# Varying a nanobody against a DUF305 protein

The target is a DUF305 domain-containing protein from Cylindrospermum sp. FACHB-282.

Target sequence, possibly one domain of the protein: MHSGMMGMNVNIDSLKNAADFDKDFIRQMVPHHQSAVMMAQTVLKNATHPQIRHLAQAIIKSQTAEIQQMQQWYQTWS

Starting nanobody, numbered sequentially rather than by an antibody scheme: QVQLVESGGGLVQAGGSLRLSCAASGSISNFLQMGWYRQAPGKQRELVAAIYGAGLINYADSVKGRFTLSRDNAKNTVYLQMNSLKPEDTAVYYCNVLASLNYWGQGTQVTVSS

Structure prediction before any mutation:
Amino acid sequence: MHSGMMGMNVNIDSLKNAADFDKDFIRQMVPHHQSAVMMAQTVLKNATHPQIRHLAQAIIKSQTAEIQQMQQWYQTWS
Amino acid sequence: QVQLVESGGGLVQAGGSLRLSCAASGSISNFLQMGWYRQAPGKQRELVAAIYGAGLINYADSVKGRFTLSRDNAKNTVYLQMNSLKPEDTAVYYCNVLASLNYWGQGTQVTVSS
């Protein structure tokens, strides 16, 4: 695992109290998803079990697509 | 697939400014995110600033108010304006972009002398 908590400062209390809950969710979740993609990329390089490699591939595909979708929603709701 | 070229690093005295740029080239032209990470000797690589689509920008707390990230989509280039530099900003700065995967540059050294 390279550099530890990359953009991982999720604040659940701030989310619960946000004036625009859904946009605050996206603001926090997009960097979280990118960090998960980074971890999954490292997993593909280093894992020895095919089950873990398959999970990592699925994480990369789904979470990158979700970043794109969340950005589109965020832009639409402004 | 993606080549990242960083520039703008160097030696500067505390209180000074530097502007880093990172140009992305290759077969991929639409990025979900562009940004900068840094790593000081003996430390973990950490986020400095990242810009996403729809103008979402994430800064590390230690650089807020001093660093400004901007993006030129037509040139696939991201810029980091670093003002009020401190010795603790000394690190190798890495360009990072997200397309289907994360891609990294080779890094550019920033050294801030007191």
């Amino acid at each position: 695992m390279h550099s530890g908590m990359m953009g991982m400062n999720v604040n659940i209390d701030s989310l619960k109290n946000a004036a625009d809950f859904d946009k605050d969710f996206i603001r926090q979740m997009v960097p979280h998803h990118q960090s998960a993609v980074m971890m999954a990329q490292t997993v593909l390089k280093n894992a020895t079990h095919p089950q873990i490699r398959h999970l990592a591939q699925a994480i990369i595909k789904s979470q990158t697509a979700e970043i794109q979708q969340m950005q589109q929603w965020y832009q639409t709701w402004s | 697939q993606v080549q990242l070229v960083e520039s703008g690093g160097g030696l500067v005295q505390a209180g000074g400014s530097l502007r880093l740029s990172c140009a992305a080239s290759g077969s991929i032209s639409n990025f979900l995110q562009m940004g900068w990470y840094r790593q000081a000797p003996g430390k973990q690589r950490e986020l400095v600033a990242a810009i996403y689509g729809a103008g979402l920008i994430n800064y590390a707390d230690s650089v807020k108010g001093r660093f400004t990230l901007s993006r030129d989509n037509a040139k696939n280039t991201v810029y980091l304006q670093m003002n009020s530099l401190k010795p603790e900003d000394t690190a190798v700065y890495y360009c990072n972009v997200l397309a289907s995967l994360n891609y990294w540059g080779q890094g550019t050294q920033v050294t801030v002398s007191s």

All structures and binding outcomes here are computer predictions, judged by a model's score for the interface, and none is measured.

## 1. L32N and N96F

The binder's Leu32, in CDR1, lies against the target's Thr64, Ile67 and Gln68, and its backbone hydrogen-bonds to Gln71. Asn96, in CDR3, hydrogen-bonds to the target's Gln34. With L32N and N96F, the mutant is far less likely to bind, by the model, and has no reliable placement. Either a lost hydrophobic contact or a bulky ring in place of a hydrogen-bonding amide could be responsible.

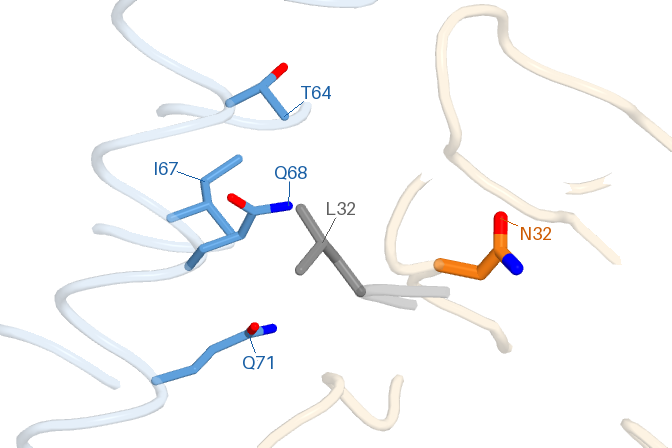
L32N beside the target's Thr64, Ile67, Gln68 and Gln71, with the old side chain gray, the new one orange and target residues blue. Throughout, dashed lines are the polar contacts of just the one model drawn; the description keeps to bonds found in a majority of the models.

## 2. L56I and S100D

Leu56, in CDR2, rests on the target's Arg27 and Tyr74, while the backbone of Ser100, in CDR3, hydrogen-bonds to the target's Thr64. The mutant carrying L56I and S100D is superior by the score and becomes the best design so far.

Ile56 keeps the same partners. Asp100 only grazes the target's Ile60 and Thr64, and the binder's Leu101 loses touch with Ile60. These contacts do not explain the gain, and neither replacement can be credited alone.

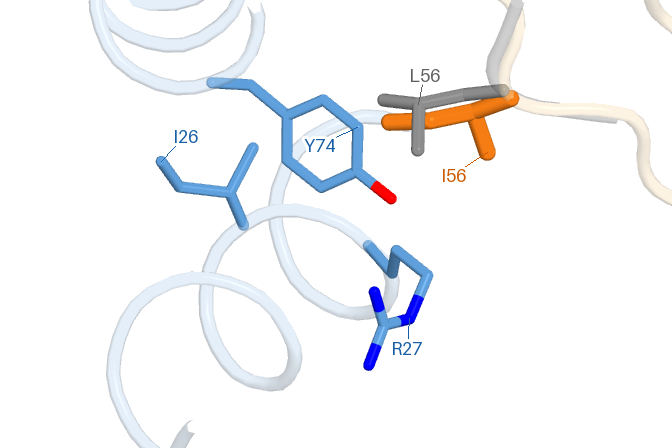
L56I with the target's Ile26, Arg27 and Tyr74.

## 3. L32H

Leu32 now packs against the target's Ile67 and Gln68, keeping its backbone bond to Gln71. L32H makes predicted binding far less likely, and the model cannot settle on a pose. A flat, polar imidazole probably fits against Ile67 less well than leucine's hydrophobic branches.

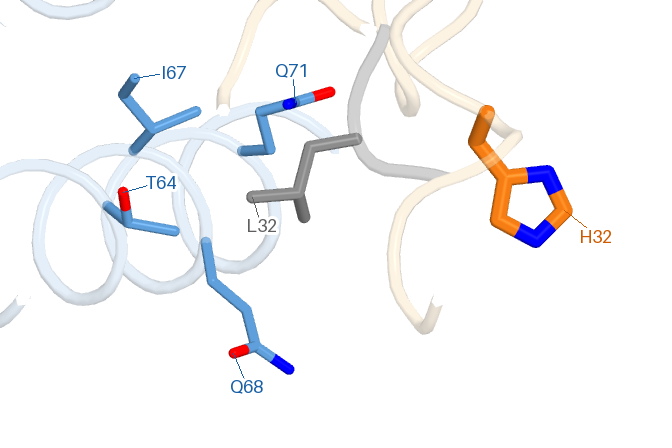
L32H, overlaid on the earlier pose, near the target's Thr64, Ile67, Gln68 and Gln71.

## 4. A54R and L101S

Ala54, in CDR2, nestles against the target's Gln71, Tyr74 and Gln75, with a backbone hydrogen bond to Gln71. Leu101, in CDR3, leans on the target's Gln41. Together, A54R and L101S prove far inferior by the score, and no dependable complex emerges. Arginine may crowd a site suited to a methyl group, and serine offers little packing surface, but their effects cannot be separated.

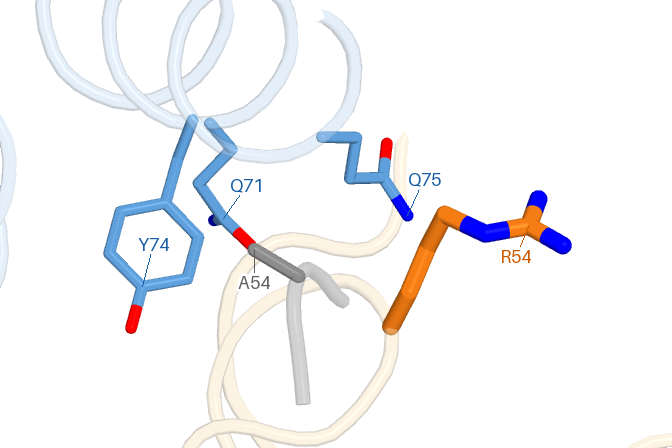
A54R, overlaid on the earlier pose, with the target's Gln71, Tyr74 and Gln75.

## 5. L32E and A54P

L32E replaces the leucine beside the target's Ile67 and Gln68, and A54P the alanine beside Gln71, Tyr74 and Gln75. By the model, this mutant is much less likely to bind, and its position is uncertain. Glutamate would bring a charge to a partly hydrophobic patch, while proline restricts the loop and has no backbone NH to donate. Either could be enough.

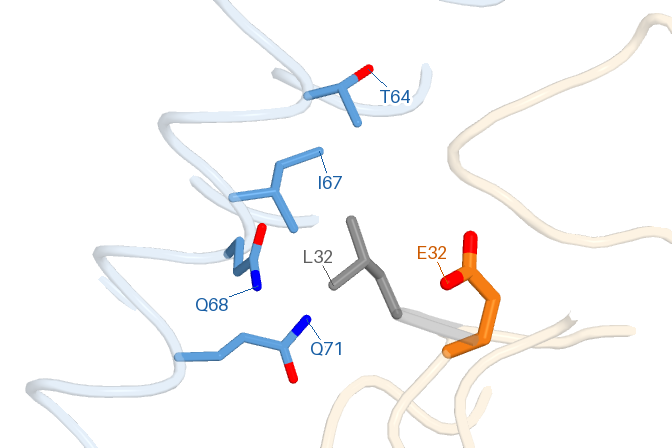
L32E, overlaid on the earlier pose, near the target's Thr64, Ile67, Gln68 and Gln71.

## 6. A54S

A54S adds just a hydroxyl to the methyl group that meets the target's Gln71, Tyr74 and Gln75. The result is far inferior by the score, with no trustworthy pose. The site may be too snug for the extra atom, or may bury it without a partner. A preference for a small, nonpolar residue would also fit the arginine and proline mutants.

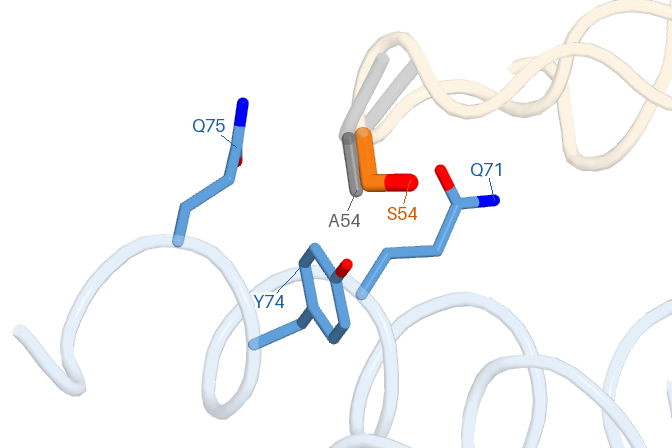
A54S, overlaid on the earlier pose, with the target's Gln71, Tyr74 and Gln75.

## 7. G53T

Gly53, in CDR2, hydrogen-bonds through its backbone to the target's Gln71 and Gln75. G53T yields a mutant that is more likely to bind, by the model, and it is carried forward alongside L56I and S100D.

Thr53 retains both backbone bonds and adds a side-chain hydrogen bond to Gln71. Its hydroxyl is a natural partner for a glutamine amide, which probably explains the gain. Replacing flexible glycine may also steady the loop.

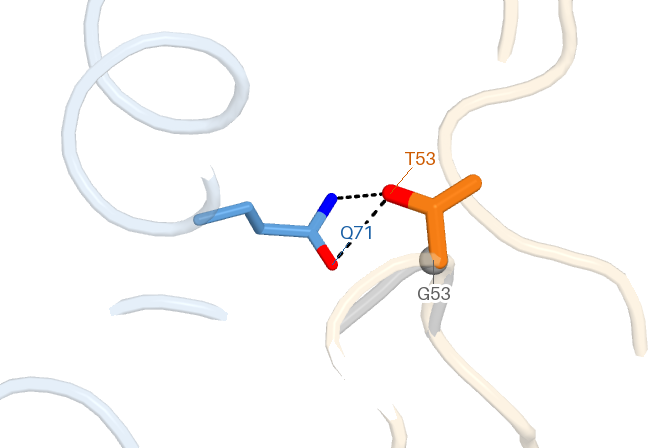
G53T next to the target's Gln71.

## 8. T53G and I56L

Thr53 bonds to the target's Gln71 and Gln75, and Ile56 covers Arg27 and Tyr74. Restoring the starting residues with T53G and I56L gives a mutant inferior by the score to the best design so far.

Leu56 touches the same pair, but Gly53 keeps only a backbone bond to Gln71. The binder's Tyr52 and Ala54 also stop packing on Gln71, and Ala54 loses its backbone bond there. A looser hold on this glutamine is the likely cost, although both reversions may contribute.

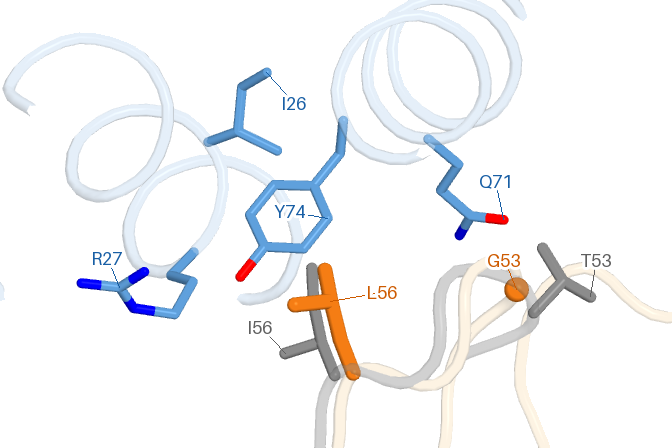
I56L and T53G with the target's Ile26, Arg27, Gln71 and Tyr74.

## 9. L101V

L101V shortens the side chain resting on the target's Gln41. The model rates this mutant less likely to bind.

Val101 still reaches Gln41, and the binder's Asn58 gains contact with the target's Pro31. However, the target's Gln34 loses its packing with the binder's Gln33 and its hydrogen bonds to Tyr52 and Asn96. Valine's different shape may reseat the binder enough to disturb that network.

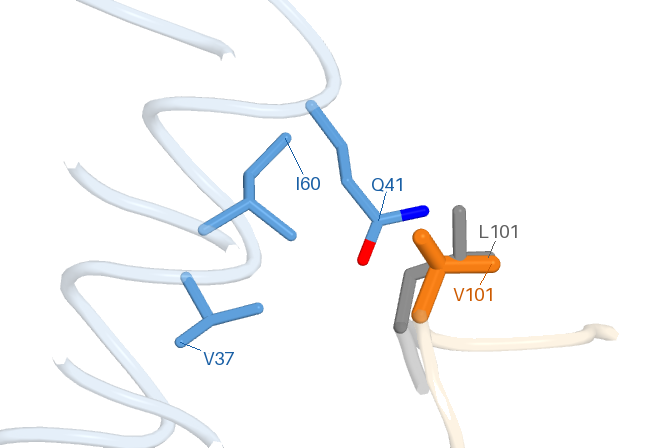
L101V among the target's Val37, Gln41 and Ile60.

## 10. L101Y

L101Y puts an aromatic ring in place of the same leucine, whose partner is the target's Gln41. By the score, the mutant is inferior. Tyr101 touches both Gln41 and the target's Ile60, so the contacts do not account for the decline. Together with the valine result, it suggests that leucine's shape matters more than reach.

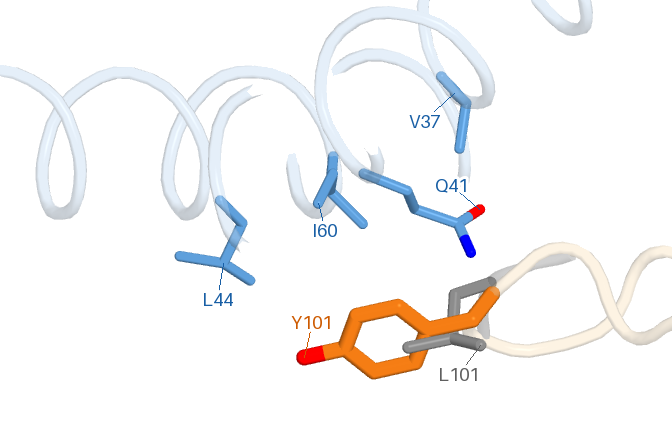
L101Y among the target's Val37, Gln41, Leu44 and Ile60.

## 11. I56L and L98I

Ile56 sits on the target's Arg27 and Tyr74, and Leu98, in CDR3, spans the target's Gln34 and Ile67. With I56L and L98I, binding is far less likely according to the model, which finds no convincing arrangement. Leu56 has been compatible with a defined pose before, so suspicion falls on Ile98, whose branch near the backbone may fit poorly. L98I is not tested alone, however.

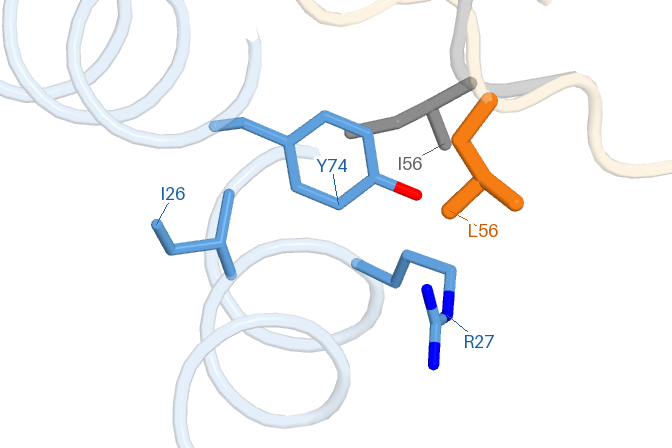
I56L, overlaid on the earlier pose, with the target's Ile26, Arg27 and Tyr74.

## 12. Y52T

Tyr52, in CDR2, packs against the target's Val30, Pro31, Gln34 and Gln71, and hydrogen-bonds to Gln34. Y52T is far inferior by the score, leaving the binding mode unresolved. Threonine keeps a hydroxyl but is probably too short to reach the same partner or cover the ring's footprint.

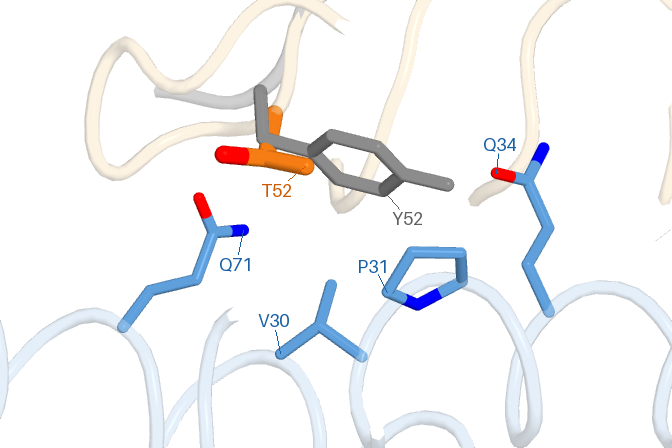
Y52T, overlaid on the earlier pose, near the target's Val30, Pro31, Gln34 and Gln71.

## 13. Y52K

Y52K substitutes a long, charged chain for the ring that meets the target's Val30, Pro31, Gln34 and Gln71. This mutant is far less likely to bind, by the model, and cannot be placed with confidence. Length alone seems insufficient: like threonine, lysine lacks a broad, flat face to lay against valine and proline.

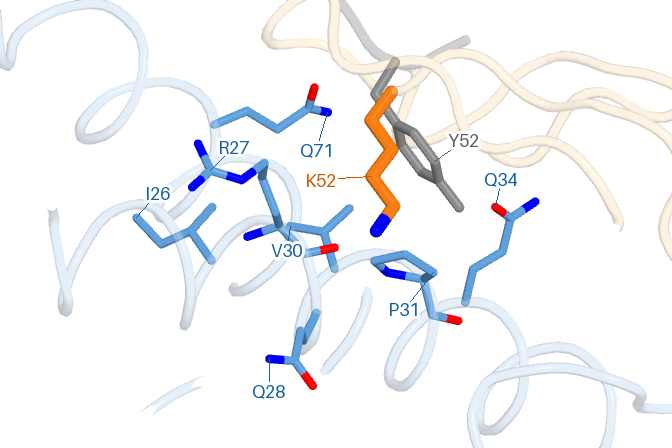
Y52K, overlaid on the earlier pose, with target residues including Val30, Pro31, Gln34 and Gln71.

## 14. L98F and L101T

Leu98 contacts the target's Gln34 and Ile67, and Leu101 contacts Gln41. Combining L98F and L101T produces a mutant that is greatly inferior by the score.

The binder shifts. Phe98 meets the target's Gln34 and Val37 but leaves Ile67, and Thr101 scarcely reaches Gln41. The binder's Leu32 also loses Ile67, while Tyr52 and Asn96 lose their bonds to Gln34. A larger ring and a shorter neighbor may together unseat the interface.

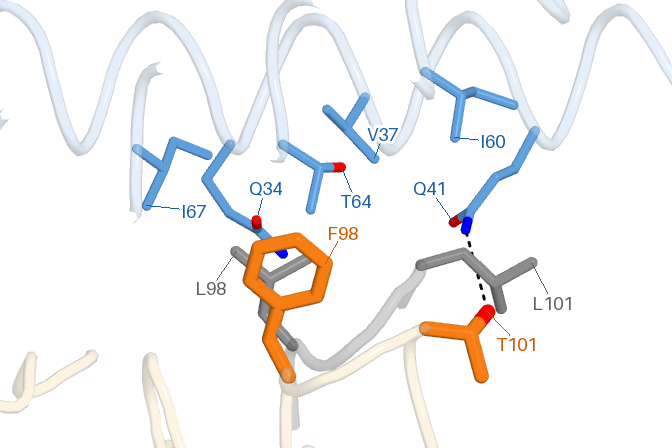
L98F and L101T with the target's Gln34, Val37, Gln41, Ile60, Thr64 and Ile67.

## 15. Y52R and A54K

Y52R replaces the ring over the target's Val30, Pro31, Gln34 and Gln71, and A54K the methyl against Gln71, Tyr74 and Gln75. The model finds this mutant much less likely to bind and offers no credible pose. Both positions are already sensitive to single replacements, and long, positive side chains plausibly suit neither, especially with the target's Arg27 nearby.

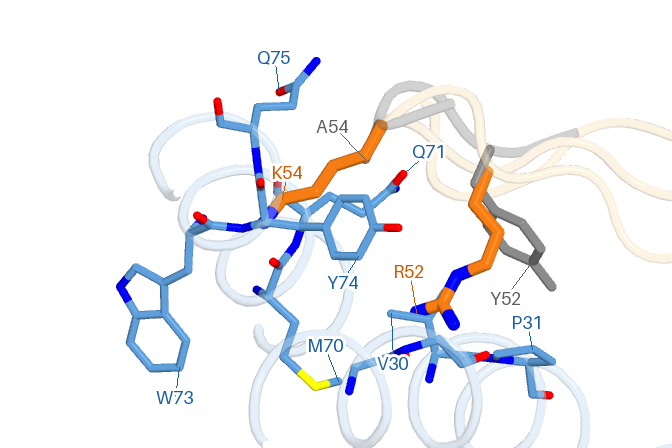
Y52R and A54K, overlaid on the earlier pose, with target residues including Arg27, Val30, Pro31, Gln71, Tyr74 and Gln75.

## 16. L32N and D100Y

Leu32 packs against the target's Ile67 and Gln68, whereas Asp100 only brushes Ile60 and Thr64. The mutant with L32N and D100Y comes out far inferior by the score, without a well-defined complex. Every mutant lacking Leu32 fares this way, which points toward the lost leucine, though a clash from Tyr100 cannot be excluded.

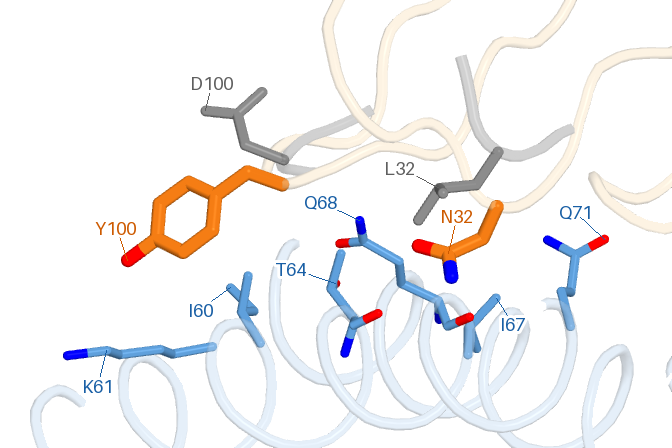
L32N and D100Y, overlaid on the earlier pose, with target residues including Ile60, Thr64, Ile67, Gln68 and Gln71.

## The final design and what the target favors

Mutant 7, carrying G53T, L56I and S100D, is the best overall. By the model it is far more likely to bind than the starting nanobody, and its interface is predicted with moderate confidence.

Final sequence: QVQLVESGGGLVQAGGSLRLSCAASGSISNFLQMGWYRQAPGKQRELVAAIYTAGIINYADSVKGRFTLSRDNAKNTVYLQMNSLKPEDTAVYYCNVLADLNYWGQGTQVTVSS

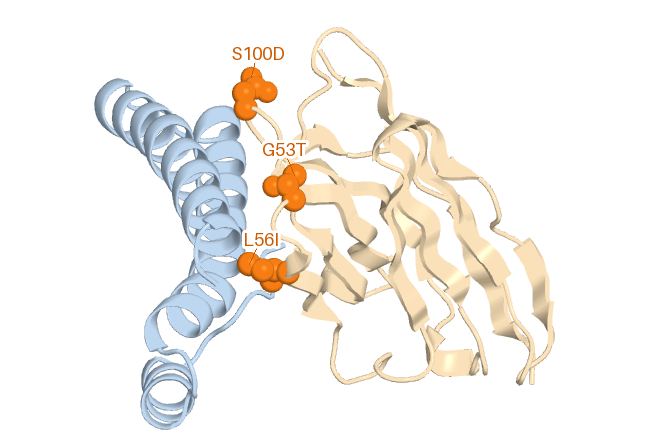
The final complex, with the target pale blue, the binder pale orange and side chains that differ from the start as orange spheres.

The predictions favor hydrogen bonds to glutamines on the target's helices, surrounded by closely fitted packing. The target's Gln34 bonds to the binder's Gln33, Tyr52, Asn96 and Asn102, and Asn102 also bonds to Gln41. The target's Gln71 engages the backbones of binder residues 32, 53 and 54, and a small hydroxyl-bearing side chain at 53 provides the only gain traced to a single replacement.

For packing, the model prefers the binder's Tyr52 over Val30 and Pro31, Ala54 beside Tyr74, Leu32 and Leu98 against Ile67, and Leu101 against Gln41. The framework residues Tyr37 and Trp104 cover the target's Met38, though neither is varied. Ile56 and Asp100 help as a pair, for unclear reasons.

The predictions argue against polar or charged replacements at binder position 32, losing the ring at 52, enlarging 54, or reshaping the leucine at 101 and probably the one at 98. An added contact is no guarantee of better predicted binding, and losing bonds to the target's Gln34 or Gln71 is a warning sign.